# Nanobody substitutions against an Eggerthellaceae regulator

The target is a predicted transcriptional regulator from Eggerthellaceae.

Target sequence: MENTSLKSQVGSNIARLRTAAGIPQGSFALMVGVSRQYLIDIESGRANPTVDVLERIAGGLDIPIRALFEDF

Starting nanobody (VHH), numbered sequentially along the chain: EVQLVESGGGLVQPGGSLRLSCAASGGTSSLSTMGWFRQAPGKEREFVAAISTRLGNTAYADSVKGRFTISADNSKNTAYLQMNSLKPEDTAVYYCAKFNRLALLDWGQGTLVTVSS

Structure prediction before any mutation:
């Protein structure tokens, strides 16, 4: 189930990392240049973000993009 | 690995202004996301503001929007928090923070801001 949805795994990682940093979802969305609703959809696995969007998200967390794909 | 030193805290009257500084030294990354958090007595540490020098963007907690401004000077490896229209509820120890490459935060030691008559 989770193995077939990379979007859900990456989204969960983004939510975990953002929450661990203590940054509210709305504030983080502004910082990485996406709408709040789009970030909600990304974190829940409902959206299929582009590599460019994932790069901005990783940039906002100041991590390499590969970190979004780790620890599943 | 990175050291963060906050300065600029103090006692100020309501409606006053303060400018906090956070000087970073050490570490392997020259540019980063830097942020300010605060912790009032008996409360959890809360997000105040962040700046991504990579993306050129800022973000603020709703409680400080329009009153606080975060900025950075990359040549000095320093982030600033300009705090205007200060209120008693802004009283807290203010911490700056920087993400390390492990998605963990490195923290400064804090600077006390007291807003009271």
């Amino acid at each position: 189930m989770e193995n077939t949805s990379l979007k859900s795994q990456v989204g969960s990682n983004i939510a975990r990392l953002r929450t661990a940093a203590g940054i509210p979802q709305g504030s983080f969305a502004l910082m990485v240049g996406v709408s709040r609703q789009y970030l909600i959809d990304i974190e829940s696995g409902r959206a299929n973000p582009t590599v460019d969007v994932l790069e901005r998200i990783a940039g906002g967390l100041d991590i390499p993009i590969r970190a979004l794909f780790e620890d599943f | 690995e990175v050291q963060l030193v906050e300065s600029g805290g103090g006692l100020v009257q309501p409606g006053g202004s303060l400018r906090l500084s956070c000087a970073a030294s050490g570490g392997t990354s020259s540019l980063s996301t830097m942020g300010w958090f605060r912790q009032a007595p008996g409360k959890e540490r809360e997000f105040v503001a962040a700046i991504s020098t990579r993306l050129g963007n800022t973000a603020y907690a709703d409680s400080v929007k329009g009153r606080f401004t975060i900025s950075a000077d990359n040549s000095k490896n320093t982030a600033y928090l300009q705090m205007n229209s200060l209120k008693p509820e802004d009283t807290a120890v203010y911490y700056c923070a920087k993400f390390n490459r492990l998605a963990l935060l490195d923290w400064g030691q804090g600077t006390l801001v007291t807003v009271s008559s």

All structures and binding outcomes here are computed rather than measured.

1. For L55M/N57F in the binder's CDR2, the binding outlook is likely negative. In the parent sequence, L55 rests against target V32 and R56, while N57 touches target M31 and hydrogen-bonds to its backbone. The variant cannot be placed reliably on the target, and this pair alone does not tell us which substitution is responsible. Neither is kept.

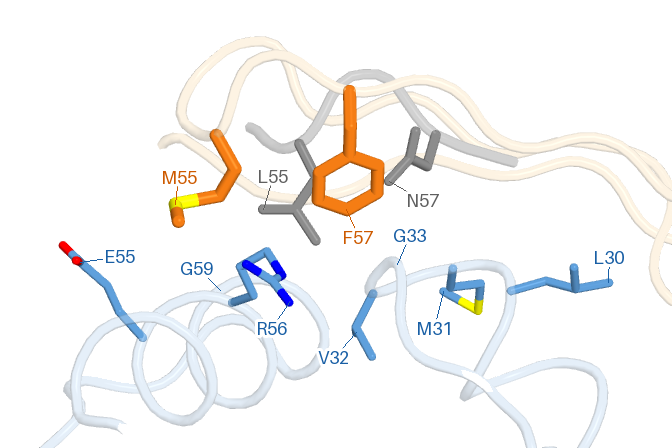
L55M/N57F is shown with the old side chains in gray, the new ones in orange and target residues, including M31, V32 and R56, in blue. The close-ups each come from a single predicted structure, whose polar contacts are dashed; the text counts only contacts that most of the models share.

2. With N57F alone, the binder likely ranks below the parent sequence. Again there is no dependable pose. A phenyl ring cannot reproduce the asparagine's hydrogen bond to the backbone of target M31, which may explain the loss and part of the previous one. N57 stays.

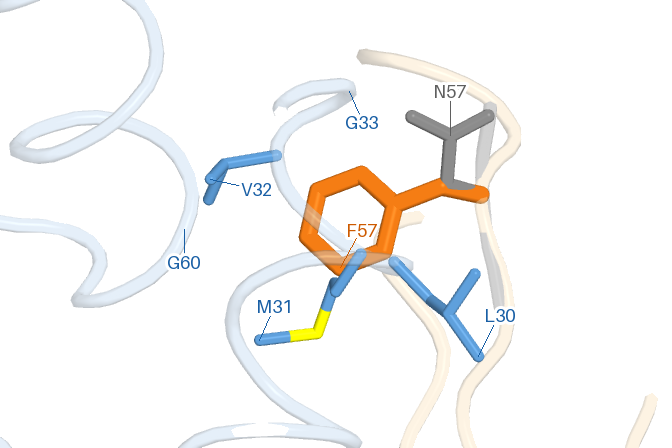
The N57F variant is laid onto the earlier pose, beside target L30, M31, V32 and G33.

3. S29N in the binder's CDR1 is expected to leave affinity about where it is. Neither serine nor asparagine makes a lasting contact with the target, so there is presumably little to gain or lose. The parent sequence is unchanged.

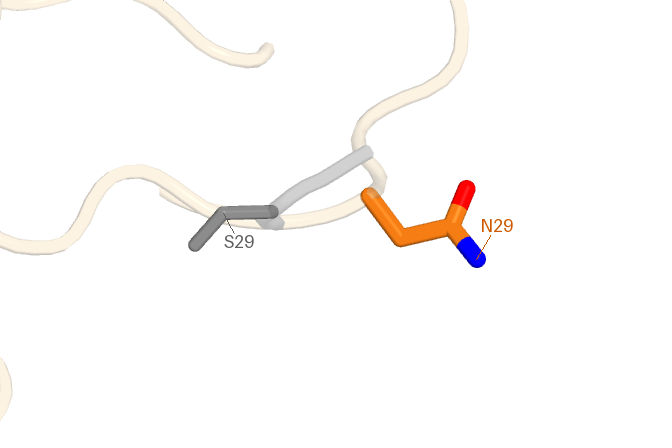
S29N is shown with the old binder laid onto the new pose and no target residue close enough to draw.

4. N57R is expected to improve binding. Where the asparagine engages only target M31, the arginine hydrogen-bonds to the backbone of target L30 and lies along M31, V32 and G33. Its long aliphatic stem probably covers more of this nonpolar stretch while its tip still satisfies the backbone. Binder S52 loses its contact with target M31, apparently an affordable cost. This variant becomes the parent sequence.

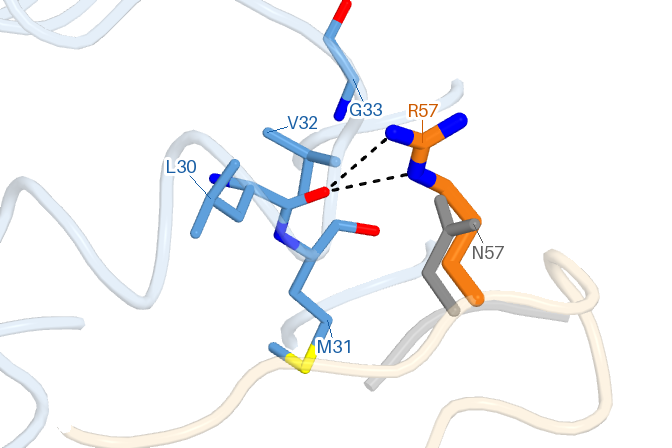
N57R is shown against target L30, M31, V32 and G33.

5. For T33K in CDR1, the predicted binding outlook is strongly negative. Binder T33 sits against target M31 and hydrogen-bonds to the backbone of G59 and G60, whereas the lysine variant finds no convincing placement. Glycines allow a close approach to the main chain, and lysine is probably too long for so tight a spot. The substitution is dropped.

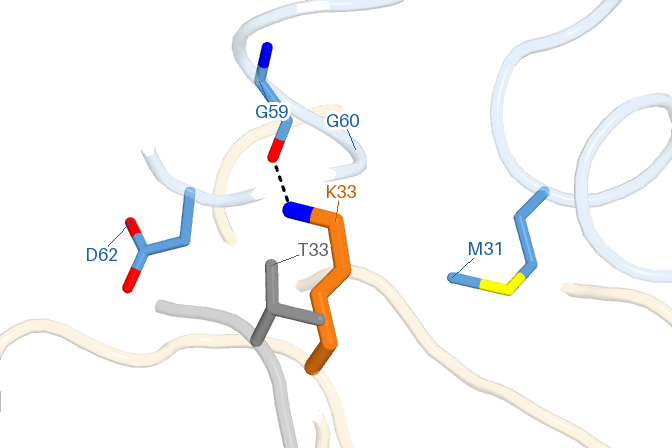
T33K is shown with target M31, G59, G60 and D62.

6. With R57V, the binder likely ranks far below the parent sequence. Its pose is too uncertain to read contacts from. Valine is short, branched and has no side-chain donor, so it presumably gives up both the hydrogen bond to target L30 and the reach along M31 to G33. R57 is retained.

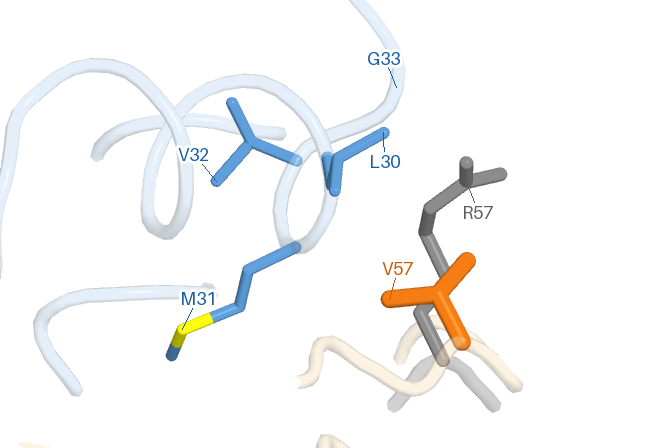
R57V is shown beside the target stretch from L30 to G33.

7. S52Y in the binder's CDR2 is expected to lower affinity sharply. The serine only grazes target M31 and G59, and with tyrosine there the complex has no well-defined arrangement. A light contact need not mean spare room, and this gap is probably too narrow for a ring. S52 stays.

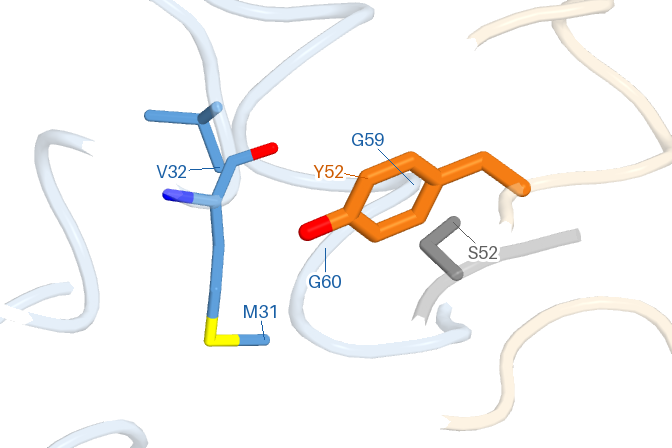
S52Y is shown with target M31, V32, G59 and G60.

8. A59L in CDR2 is expected to weaken binding greatly. The alanine's methyl group meets target S27 and M31, but the leucine variant yields no trustworthy pose. The likely reason is steric, with alanine already filling the available space. The parent sequence keeps A59.

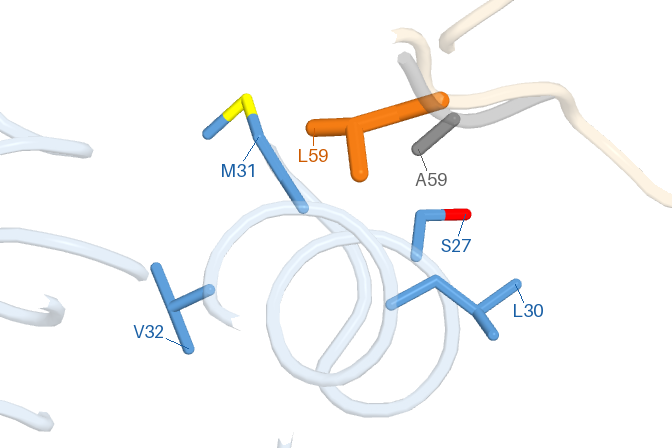
The A59L variant is laid onto the earlier pose, near target S27, L30, M31 and V32.

9. For S32G/A103G, in CDR1 and CDR3, the predicted binding outlook is strongly positive. Binder S32 touches and hydrogen-bonds to target D62, which G32 only brushes. Binder A103 rests on target L17, whereas G103 just skims L17, L61 and I63. Elsewhere, binder S52 regains target M31 and binder R54 gains a hydrogen bond to the backbone of target I63, although R57 loses target G33. Since both substituted sites make less contact, the local changes do not explain the gain; perhaps the glycines let the loops settle more comfortably. Neither can be credited alone, and both enter the parent sequence.

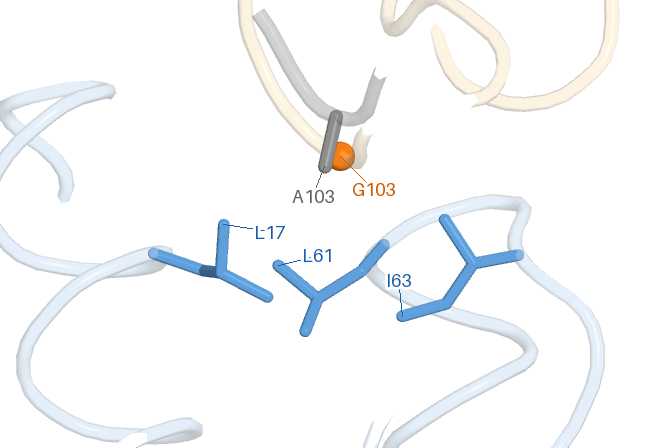
A103G is shown with target L17, L61 and I63.

10. With G103I, the binder likely ranks below the parent sequence. Despite the nearby nonpolar target residues L17, L61 and I63, the isoleucine makes no persistent contact. The backbone of binder Y60 gains a hydrogen bond to target S27, while binder T33 loses its packing against target G60. This suggests that the branched residue disturbs the loop and slightly shifts the fit. G103 stays.

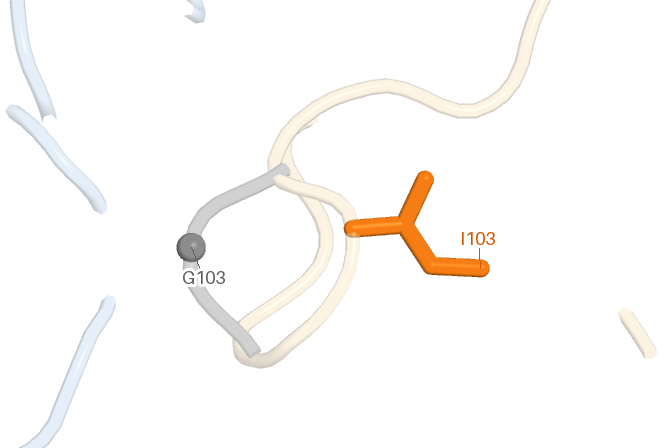
G103I is shown with the old binder laid onto the new pose and no target residue within drawing distance.

11. R57I in the binder is expected to lower affinity substantially. In the parent sequence, R57 now hydrogen-bonds to the backbone of target L30 and M31 and lies against M31 and V32. The variant docks differently, leaving I57 in only glancing contact with target G59, I63 and P64. As with valine and phenylalanine, hydrophobicity without a donor seems insufficient, and the substitution is discarded.

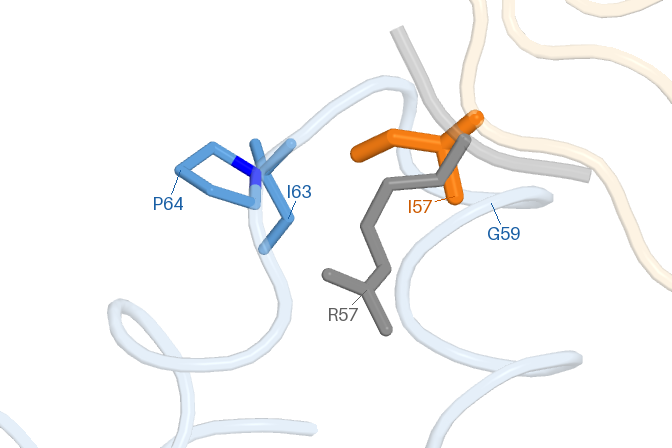
R57I is shown with the old binder laid onto the new pose, near target G59, I63 and P64.

12. T33S is expected to improve binding. Serine keeps the hydrogen bonds to the backbone of target G59 and G60 but gives up the threonine's packing against M31 and G60. Binder A50 now reaches target M31, and binder R57 recovers target G33 while losing its hydrogen bond to M31. The hydroxyl appears to be the useful part, and removing the methyl may let neighbouring residues seat better. S33 joins the parent sequence.

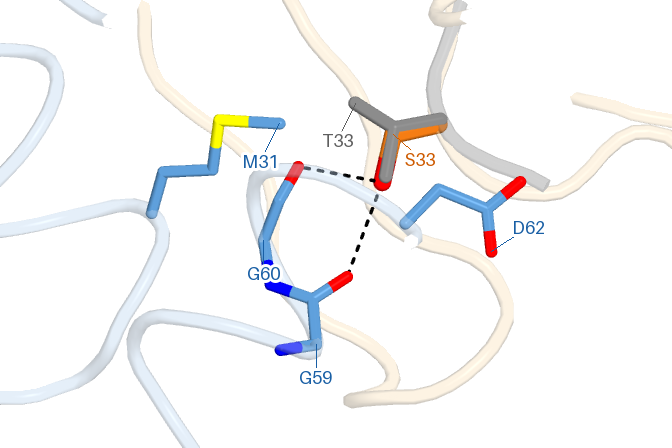
T33S is shown with target M31, G59, G60 and D62.

13. For S33R, the binding outlook is likely very negative. The arginine hydrogen-bonds to the backbone of target M31 and G59 and leans on M31 and G60, but the hydrogen bond to G60 is gone and the binder adopts a different pose. Together with the lysine result, this suggests that a long, charged side chain cannot fit the parent arrangement. S33 is retained.

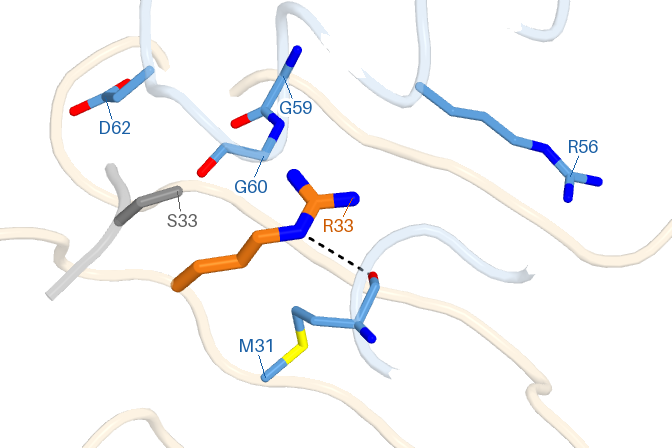
S33R is shown among target M31, R56, G59, G60 and D62.

14. With S52A, the binder likely ranks alongside the parent sequence. Alanine contacts target M31 just as serine does, so the hydroxyl looks dispensable. Given the tyrosine result, small size is probably what counts here. With no clear gain, S52 stays.

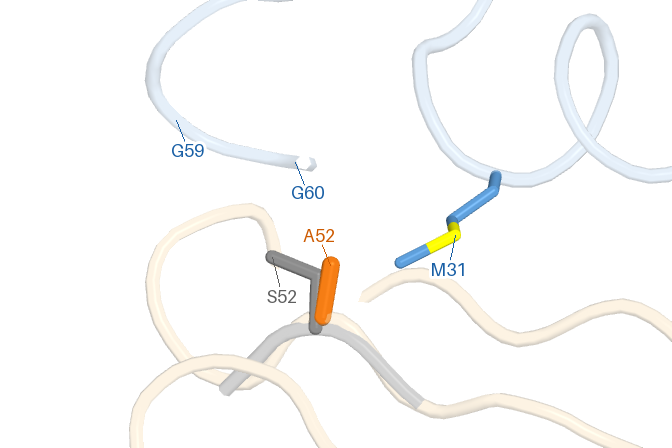
S52A is shown beside target M31, G59 and G60.

15. F99M in the binder's CDR3 is expected to lower affinity sharply. The phenyl ring spans target A21, I23 and L61, of which methionine keeps only L61. Binder F37 also loses target A21 and binder A59 loses target M31, although R57 regains its hydrogen bond to the M31 backbone. A broad, rigid ring probably bridges this nonpolar patch in a way a flexible chain cannot. F99 is kept.

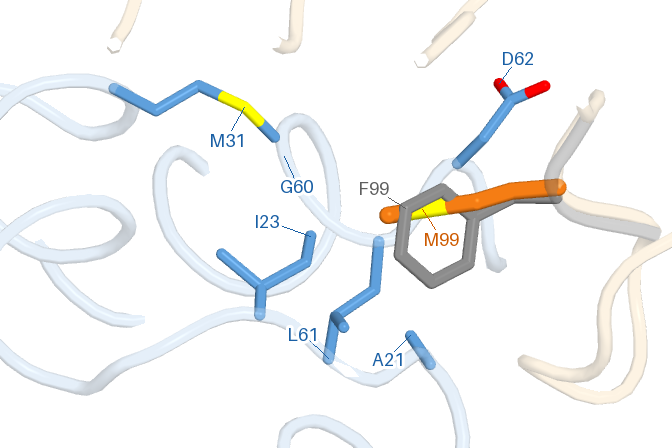
F99M is shown with target residues including A21, I23 and L61.

16. R57Q is expected to weaken binding. Glutamine still touches target M31, but loses V32, G33 and the hydrogen bond to the L30 backbone. It can donate hydrogen bonds, so its shortcoming may be reach or geometry. The parent sequence keeps R57.

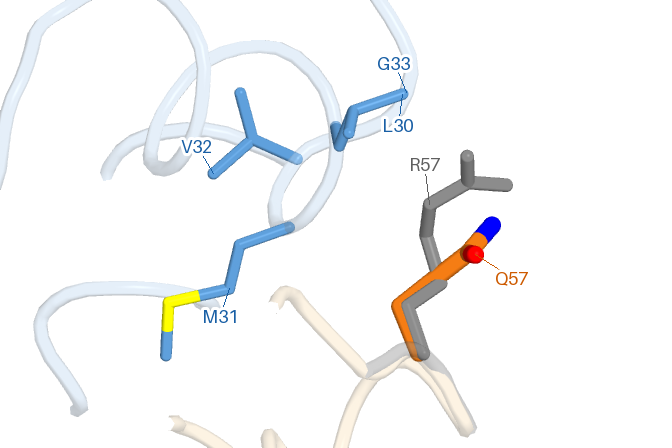
R57Q is shown against target L30, M31, V32 and G33.

17. For R54T in CDR2, the binding outlook is likely negative. Binder R54 lies against target G59 and forms a salt bridge with D62, whereas threonine holds no stable contact with the target. Losing both length and positive charge plausibly accounts for the decline. R54 stays.

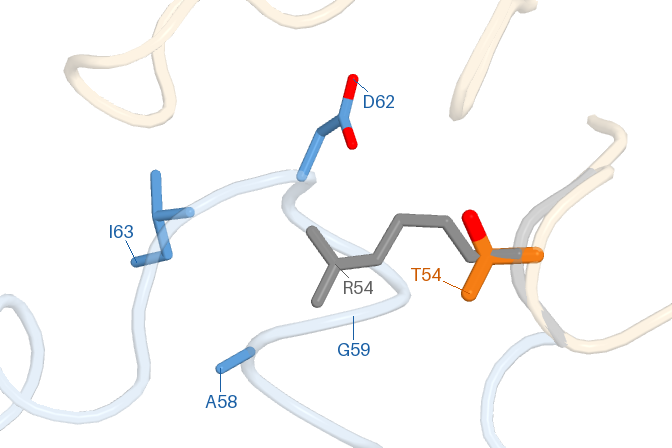
R54T is shown with target A58, G59, D62 and I63.

The best design is variant 12, which carries S32G/T33S/N57R/A103G relative to the start. It is predicted to bind far better than the starting nanobody, and its interface is modelled with confidence.

Final sequence: EVQLVESGGGLVQPGGSLRLSCAASGGTSSLGSMGWFRQAPGKEREFVAAISTRLGRTAYADSVKGRFTISADNSKNTAYLQMNSLKPEDTAVYYCAKFNRLGLLDWGQGTLVTVSS

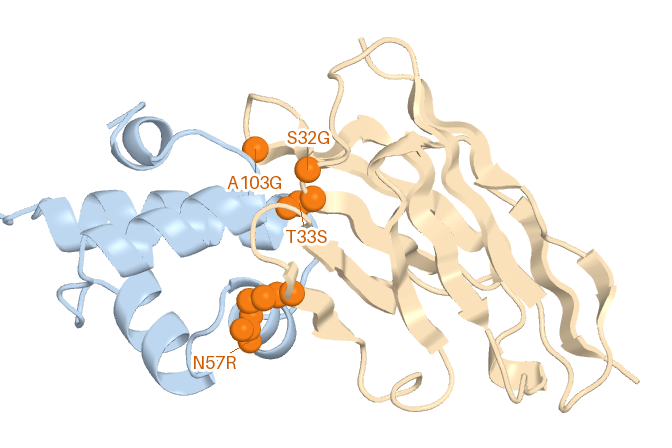
The whole final complex is shown with the target in pale blue, the binder in pale orange and the side chains that differ from the start as orange spheres.

The predictions favor a binder that covers the target's nonpolar patches and hydrogen-bonds to its exposed backbone. At binder position 57 they favor arginine, whose length and donor groups suit target L30 to G33. At 54 they favor arginine paired with target D62, and at 99 a phenyl ring across target A21, I23 and L61. Binder F37, F47 and L105 add contacts between target A21 and S27, and binder L55 meets target V32, R56 and G59, though none of these is varied on its own.

Among those large residues, the predictions favor small ones: serine at binder position 33 for the backbone of target G59 and G60, serine or alanine at 52, and alanine at 59, the last two joining binder A50 around target M31. Glycines at binder positions 32 and 103 are favored as a pair. The substitutions to avoid, on these predictions, are long basic residues at 33, bulk at 52, 59 or 103, nonpolar or shorter residues at 57, and any that give up the ring at 99 or the salt bridge at 54.